A nanobody against a DUF4288 domain-containing protein from Bacteroidota

The target, a DUF4288 domain-containing protein, had the sequence MKKITLYEFESPNIKISMKVYFNDRNELIFDGYDIGKTVNELMGDSDYEYQYTIQFEEAKKIANLFNVNIDEKIAFLKEIKSRFNENDAYSKFGRFMRENNIEFESFTWS

The starting nanobody, numbered sequentially like the target, had the sequence QVQLVESGGGSVQAGGSLRLSCAASGNTSGIFLSGWFRQAPGKEREGVAALVREDGKTYYADSVKGRFTVSLDNAKNTVYLQMNSLKPEDTALYYCAALKSPHLSLFKLGIGIDYWGQGTQVTVSA

In silico complex, binder last:
Amino acid sequence: MKKITLYEFESPNIKISMKVYFNDRNELIFDGYDIGKTVNELMGDSDYEYQYTIQFEEAKKIANLFNVNIDEKIAFLKEIKSRFNENDAYSKFGRFMRENNIEFESFTWS
Amino acid sequence: QVQLVESGGGSVQAGGSLRLSCAASGNTSGIFLSGWFRQAPGKEREGVAALVREDGKTYYADSVKGRFTVSLDNAKNTVYLQMNSLKPEDTALYYCAALKSPHLSLFKLGIGIDYWGQGTQVTVSA
Repeated sequence: MKKITLYEFESPNIKISMKVYFNDRNELIFDGYDIGKTVNELMGDSDYEYQYTIQFEEAKKIANLFNVNIDEKIAFLKEIKSRFNENDAYSKFGRFMRENNIEFESFTWS
Repeated sequence: QVQLVESGGGSVQAGGSLRLSCAASGNTSGIFLSGWFRQAPGKEREGVAALVREDGKTYYADSVKGRFTVSLDNAKNTVYLQMNSLKPEDTALYYCAALKSPHLSLFKLGIGIDYWGQGTQVTVSA
């Protein structure tokens, strides 16, 4: 499935990648992944994944709020990018969904 | 805009306890990570504890693990640091910090922090 990159960043300390796509189950995925390049030995691991999983019926509510046709999946994903494209895209998208009563699952892994 | 105000610092003998508070005002709905840093004289500022607001997971520096506990009271918009079994080495200026993004590795390094408190002094005497 084609993934749309919302935000990428690389420095000596970290590589950040956030993408959105529909998976094989037709769920909308917001997948964020940080690779730490300098481990703070005081607080452990350098890698961190953070993800939203949104069922298709809930993703349709998002598309309606954006006035886009969800059947045009790439256009919909690009509309998400146009609104959520900075280093805080994950938290902003989560706030957007909560404020608009969009149900989602969230998951963090370190 | 978010403002962070620390309180609860002070002087205590080794083995004692203190609880620091970080009251947040303003629109805190965008904060993803909250936590505490400290800076001892002549040393770099270092991460002490972090809390992910969405799922409540916590992370600690090895030097404080088992002794310090970070927690959040959502109703009061207040982050706490419970410090037990204090040692002279814990003497430092303690800062509350918050980040609007999920980047825990940057938070651990104190890089890109969106909001800092002004700090509260903790002094642990032998």

Nothing was measured at the bench: all structures and effects on binding were predicted by computation.

The first candidate carried Leu104Ile in the binder's CDR3, where leucine lay against the target's Tyr48. The mutation loosened the predicted grip, and the starting design remained the parent, the best design so far and the basis for the next candidate. The variant could not be placed reliably on the target, so the structural cause was unclear.

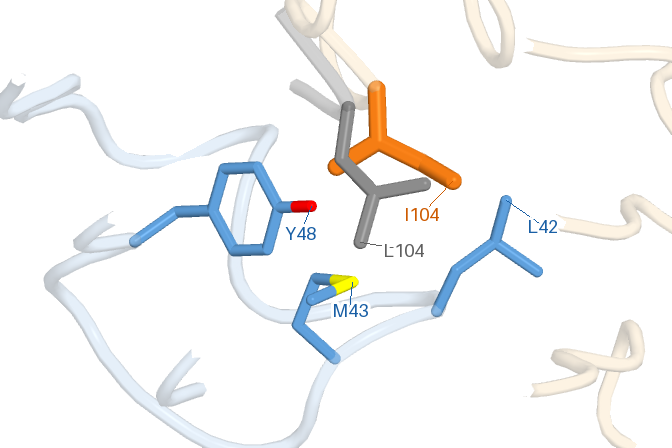
Leu104Ile beside the target's Leu42, Met43 and Tyr48, with the old side chain in gray, the new one in orange and target residues in blue. Each close-up shows one of several predicted models, with close polar atoms joined by dashes; the text goes by what most predictions agree on, which may be fewer bonds.

Pro102Tyr changed a CDR3 proline that rested against the target's Tyr50 and Tyr90. Predicted binding was far worse than that of the parent, which was retained. No dependable binding mode emerged; plausibly, a large aromatic ring could not fit where the compact proline had sat.

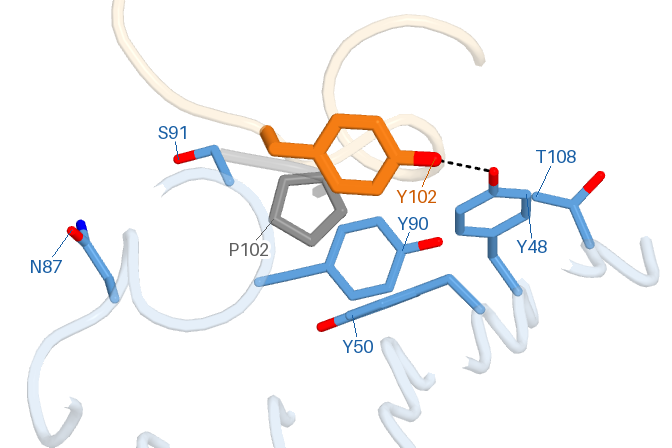
Pro102Tyr with the target's Tyr48, Tyr50, Asn87 and Tyr90.

Gly30Ser altered a CDR1 glycine that grazed the target's Ser91 and Arg95. Against the parent, this variant won on predicted affinity and took its place. Serine only brushed Arg95, so the contacts did not account for the gain. Replacing a flexible glycine may have steadied the loop.

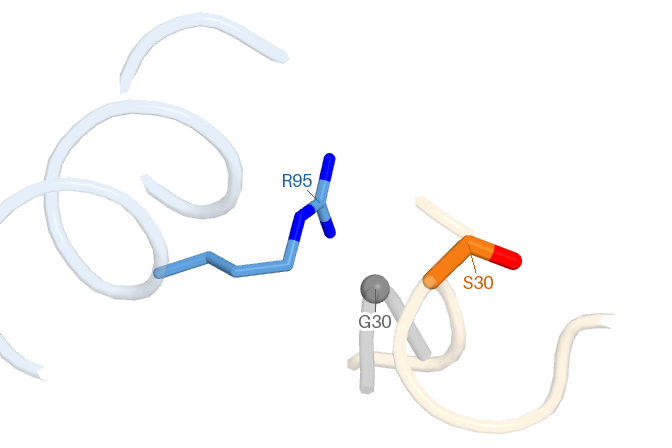
Gly30Ser with the target's Arg95.

Ser105Ile replaced a CDR3 serine that was hydrogen-bonded to the backbone of the target's Ser46. The mutation was computed to be beneficial for binding and was carried forward. Isoleucine gave up the hydrogen bond but settled against the target's Ile14, Asp34 and Gly36. Covering this strand surface with a branched nonpolar group was probably worth more than the polar link.

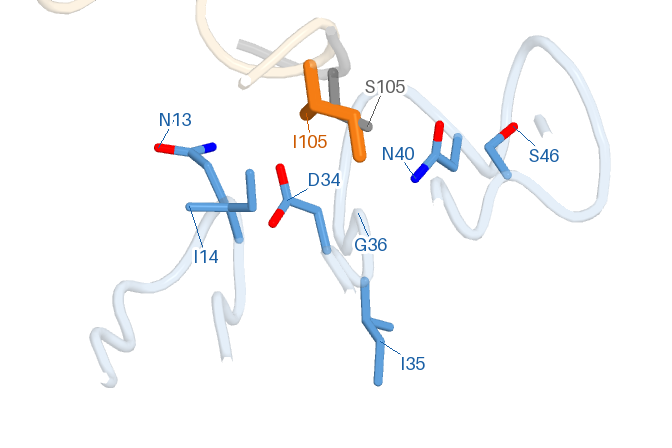
Ser105Ile with the target's Ile14, Asp34, Gly36 and Ser46.

The next candidate combined Ser29Tyr + Lys57Thr + Ile111His. In the parent, Ser29 of CDR1 and Ile111 of CDR3 lightly met the target's Arg95 and Asn13, respectively, while Lys57 of CDR2 formed hydrogen bonds with the target's Thr108, including its backbone. The combination sharply lowered predicted affinity and was dropped. Its placement was uncertain, and although the shorter threonine may have failed to reach Thr108, no single mutation could be blamed.

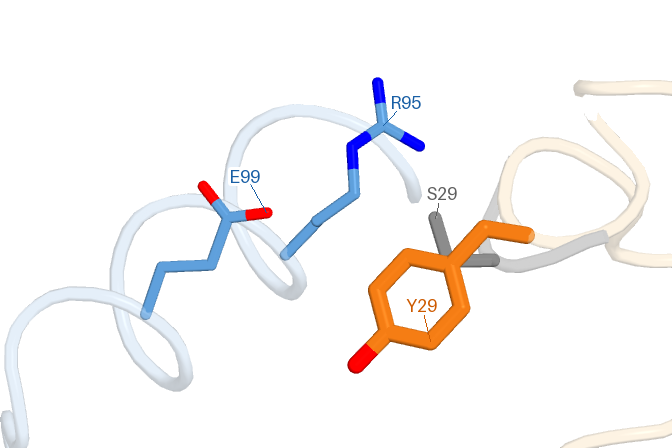
Ser29Tyr with the target's Arg95 and Glu99.

Ile105Ala trimmed the CDR3 side chain that covered the target's Ile14, Asp34 and Gly36. The modelled grip was greatly loosened, and isoleucine stayed. Alanine kept Ile14 but otherwise met the target's Thr38 and Val39. The binder's Lys108 left the target's Met43 and formed a salt bridge with its Glu41. Such new contacts apparently could not make up for the missing nonpolar bulk.

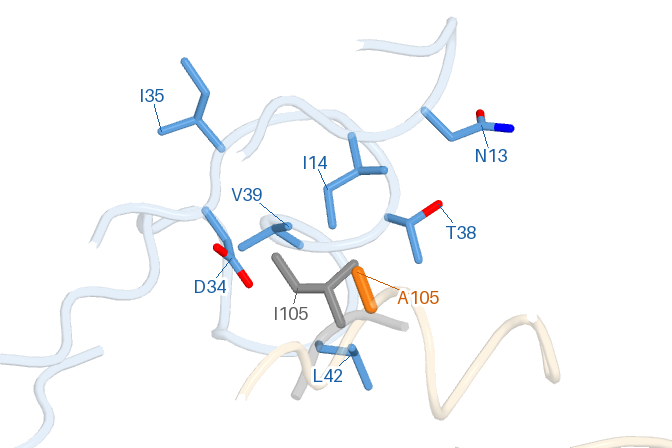
Ile105Ala with the target's Ile14, Asp34, Thr38 and Val39.

Pro102Asn returned to the CDR3 proline beside the target's Tyr50 and Tyr90. Predicted binding was better than the parent's, and this candidate became the parent. Asparagine kept both tyrosine contacts, and the binder's Glu54 came to lie against the target's Arg98. Hydrogen bonds were lost from the binder's Lys57 to the target's Thr108 backbone and from the binder's His103 to the target's Tyr50. This mixed exchange gave no clear explanation, but asparagine may have relaxed the loop while staying small enough to fit.

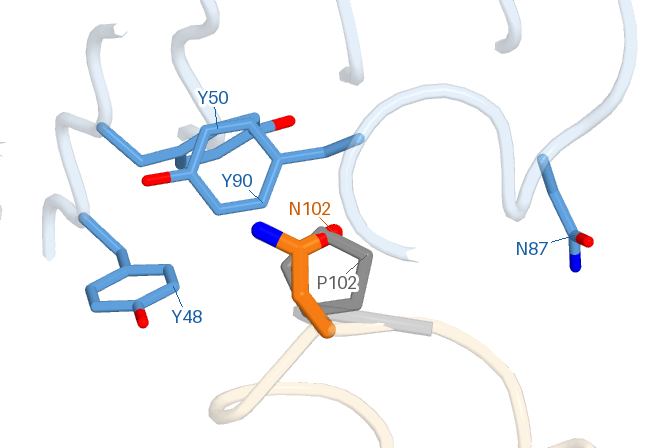
Pro102Asn with the target's Tyr48, Tyr50, Asn87 and Tyr90.

Glu54Asp + Asn102Pro + Leu106Gln changed a CDR2 glutamate salt-bridged to the target's Arg98, the CDR3 asparagine beside the target's Tyr50 and Tyr90, and a CDR3 leucine resting on the target's Ile14. The variant lost to the parent on computed affinity and was set aside. Aspartate kept the salt bridge, proline kept the tyrosine contacts, and the binder's His103 regained its bond to Tyr50. Glutamine only skimmed the target's Ile14, Ile16 and Asn87. Both the return to proline and the loss of a nonpolar contact may have contributed.

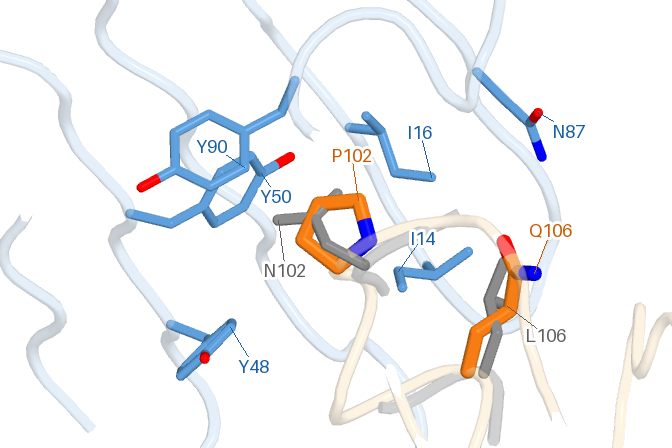
Asn102Pro + Leu106Gln with the target's Ile14, Ile16, Tyr50 and Tyr90.

Leu109Ser altered a CDR3 leucine that, in this parent, made only glancing contact with the target's Asn13, Thr38 and Val39. It was predicted to be highly detrimental to binding and was not kept. Serine made no lasting contact, and the binder's Ile105 lost its hold on the target's Asp34, Asp47 and Tyr48. The leucine may therefore have mattered chiefly by holding the rest of the loop in position.

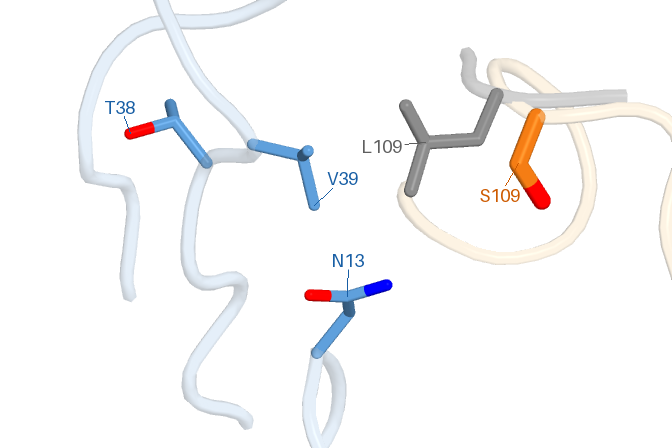
Leu109Ser with the target's Asn13, Thr38 and Val39.

Phe32Tyr + Glu54Asp + Ser101Ala touched each of the binder's CDRs. The phenylalanine lay against the target's Tyr90 and Ser91, the glutamate paired with its Arg98, and the serine met its Asn87 and Asp88. Together the mutations raised predicted affinity, and all were carried forward. Each new residue kept its predecessor's partners, and the binder's Lys57 recovered its hydrogen bond to the target's Thr108 backbone. These conservative changes may have refined the fit, but their separate effects were unresolved.

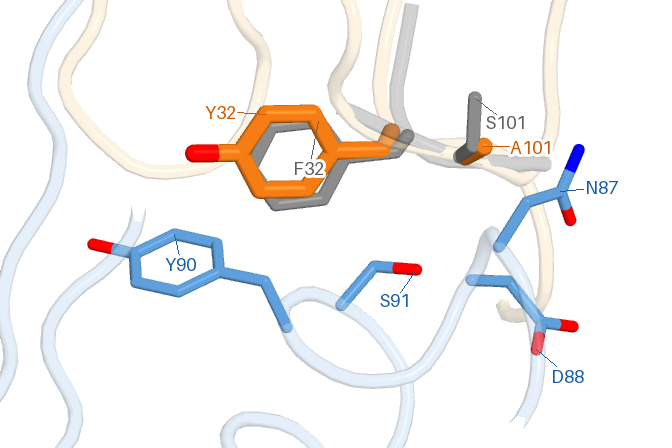
Ser101Ala + Phe32Tyr with the target's Asn87, Asp88, Tyr90 and Ser91.

Ala101Thr enlarged the CDR3 residue facing the target's Asn87 and Asp88. The computed grip slackened, so alanine was retained. Threonine met the same residues, and the binder's Leu109 even gained contact with the target's Met43. The contacts thus left the loss unexplained, though a side chain branched close to the backbone may have been awkward here.

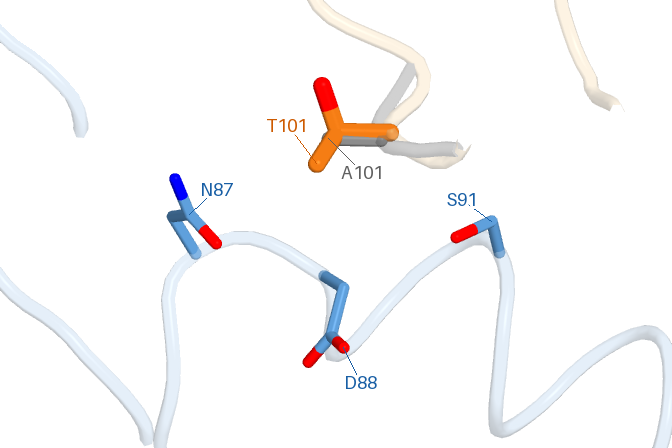
Ala101Thr with the target's Asn87, Asp88 and Ser91.

Leu109His replaced the CDR3 leucine, which by then rested against the target's Thr38 and Asn40. Predicted binding was much worse than that of the parent, which stood. Histidine lay against the target's Val39 instead, and despite added contacts elsewhere, the binder's Ile105 again lost the target's Asp34, Asp47 and Tyr48. Two polar replacements of different sizes had now disturbed the same patch, suggesting that leucine's nonpolar shape supported the loop.

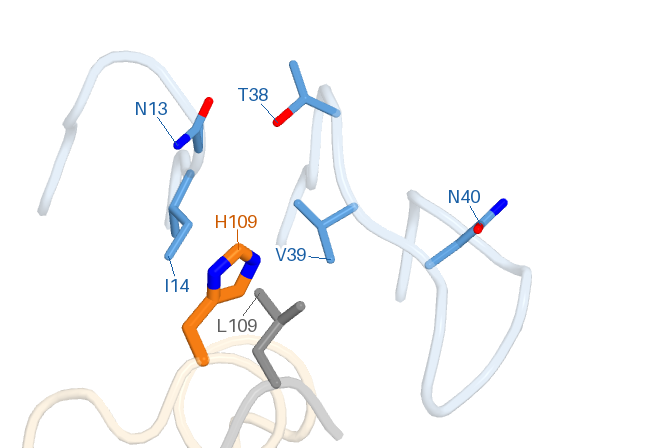
Leu109His with the target's Thr38, Val39 and Asn40.

Lys108Phe changed a CDR3 lysine that lay along the target's Leu42 and Met43, with hydrogen bonds from its side chain to the Leu42 backbone and from its own backbone to the target's Asn40. The variant lost heavily to the parent on predicted affinity and was discarded. The binder shifted, phenylalanine met only Leu42, and the binder's Ile105 slipped off the target's Gly36 and Asp47. Lysine probably suited this target loop by offering both a nonpolar stem and a hydrogen-bonding tip.

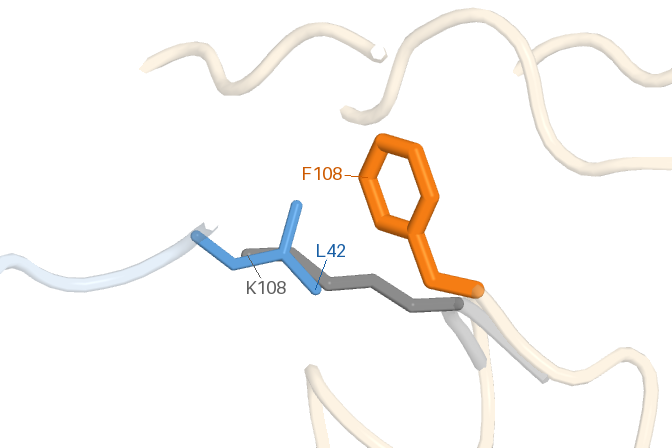
Lys108Phe with the target's Leu42, the old binder laid onto the new pose.

Leu104Ile was tried again, on the current parent, where the CDR3 leucine still lay against the target's Tyr48. This time it was roughly neutral for predicted binding, and it was not adopted. Isoleucine preserved the Tyr48 contact. The effect of this swap seemed to depend on the rest of the binder, though it helped in neither setting.

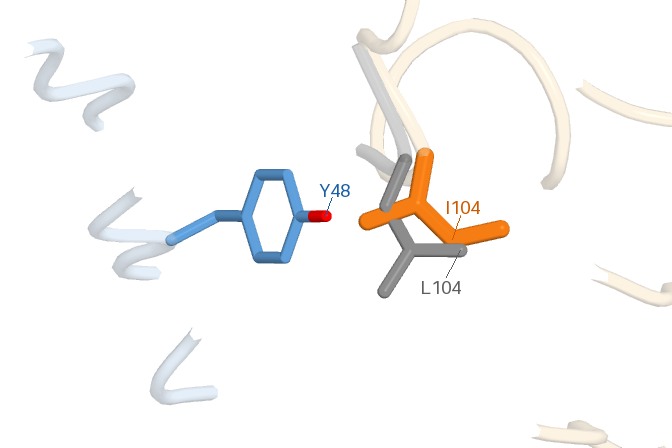
Leu104Ile with the target's Tyr48.

His103Lys + Ile105Phe + Leu106Ile altered the middle of CDR3. The histidine lay against the target's Ile16 and was hydrogen-bonded to its Asp34 and to the backbone of its Asn87. The isoleucine spanned the target's Ile14, Asp34, Gly36, Met43, Asp47 and Tyr48, and the leucine also rested on Ile14. The set lowered predicted affinity steeply and was rejected. No trustworthy arrangement was found, perhaps because so closely fitted a segment could not absorb several changes of shape, but the individual effects could not be separated.

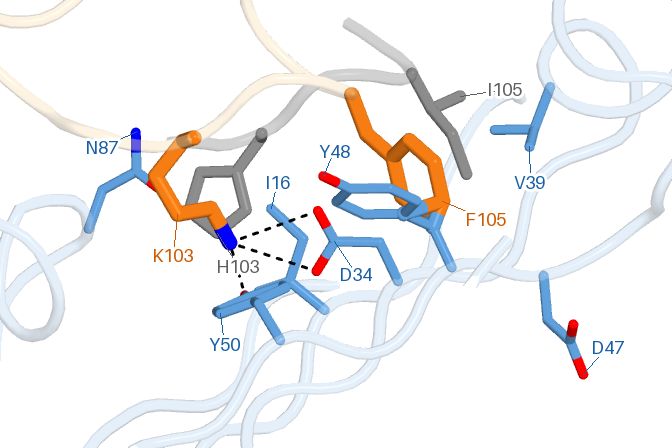
Ile105Phe + His103Lys with the target's Ile16, Asp34, Tyr48 and Asn87.

Lys108Leu revisited the CDR3 lysine that engaged the target's Asn40, Leu42 and Met43. The predicted grip was much weakened, and lysine was kept. The variant's position on the target was too uncertain to interpret. Like phenylalanine, however, leucine lacked a charged, hydrogen-bonding tip, which supported the inference that nonpolar contact alone was insufficient here.

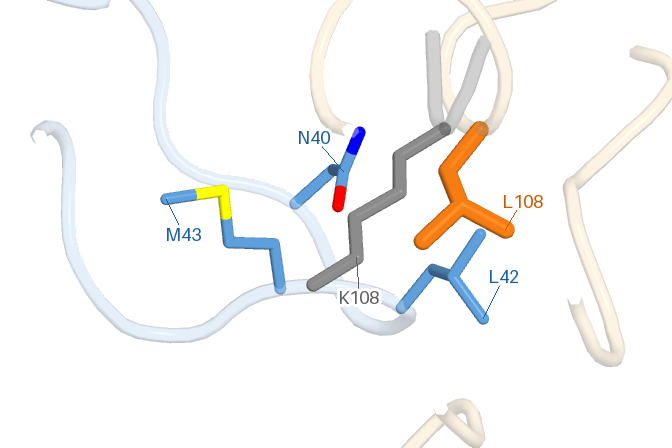
Lys108Leu with the target's Asn40, Leu42 and Met43, the variant laid onto the earlier design's pose.

Tyr59Lys replaced a CDR2 tyrosine at the fringe of the target's Leu42, Tyr48 and Ser110. Modelled binding was worse than the parent's, and tyrosine stayed. Lysine grazed only Ser110. The binder's Lys57 lost its bond to the target's Thr108 backbone, and the binder's Ile105 lost the target's Asp47 and Tyr48, so the ring may have braced the surrounding interface.

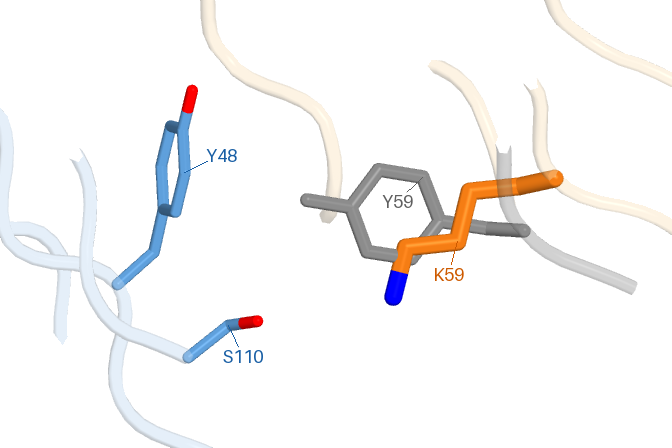
Tyr59Lys with the target's Tyr48 and Ser110.

Ala50Ile enlarged a CDR2 residue that had no persistent contact with the target. The variant about tied with the parent on predicted affinity and was not taken up. Isoleucine also stayed clear of the target, which probably explained the lack of effect.

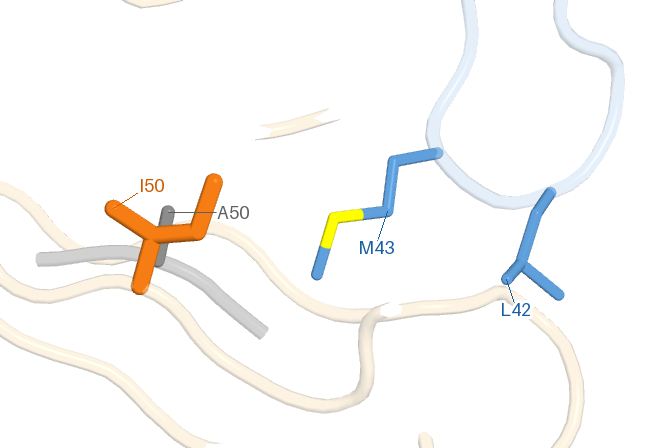
Ala50Ile with the target's Leu42 and Met43.

The best design overall carried Gly30Ser + Phe32Tyr + Glu54Asp + Ser101Ala + Pro102Asn + Ser105Ile. It was predicted to bind far better than the starting nanobody, through a confidently modelled interface, and had the sequence QVQLVESGGGSVQAGGSLRLSCAASGNTSSIYLSGWFRQAPGKEREGVAALVRDDGKTYYADSVKGRFTVSLDNAKNTVYLQMNSLKPEDTALYYCAALKANHLILFKLGIGIDYWGQGTQVTVSA

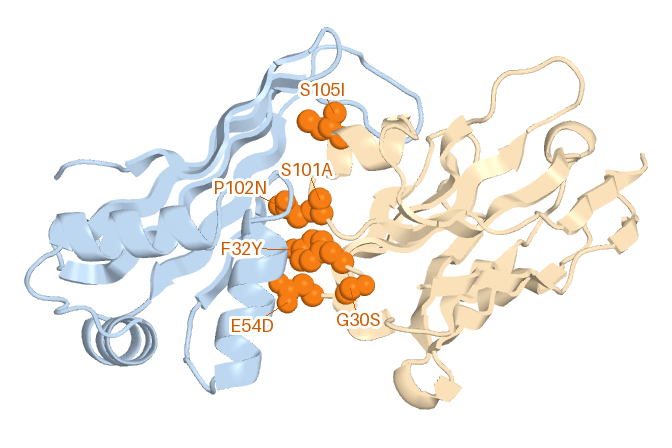
The final complex, with the target in pale blue, the binder in pale orange and side chains that differ from the start as orange spheres.

The predictions favored a binder whose CDR3 carried most of the interface. At binder position 105 they preferred isoleucine to serine or alanine, covering the target's Ile14, Asp34, Gly36 and Tyr48. They favored Lys108 against the target loop from Asn40 to Met43, and Leu109 as its nonpolar neighbor. Compact residues suited the binder's 101 and 102, with alanine facing the target's Asn87 and Asp88, and asparagine facing its Tyr50 and Tyr90. The binder's His103 supplied hydrogen bonds to the target's Asp34 and Asn87, while its Leu104 and Leu106 covered the target's Tyr48 and Ile14; of these three, only Leu104 was varied alone.

Outside CDR3, the predictions favored serine at binder position 30 and tyrosine at 59. The best model also placed an aromatic ring at 32 against the target's Tyr90, an acid at 54 against its Arg98, and hydrogen-bonding side chains at 55 and 57 against its Thr108, though none was tested in isolation. The changes to avoid, by these predictions, were threonine at 101, a large ring at 102, a small side chain at 105, a purely nonpolar one at 108, a polar one at 109 and lysine at 59.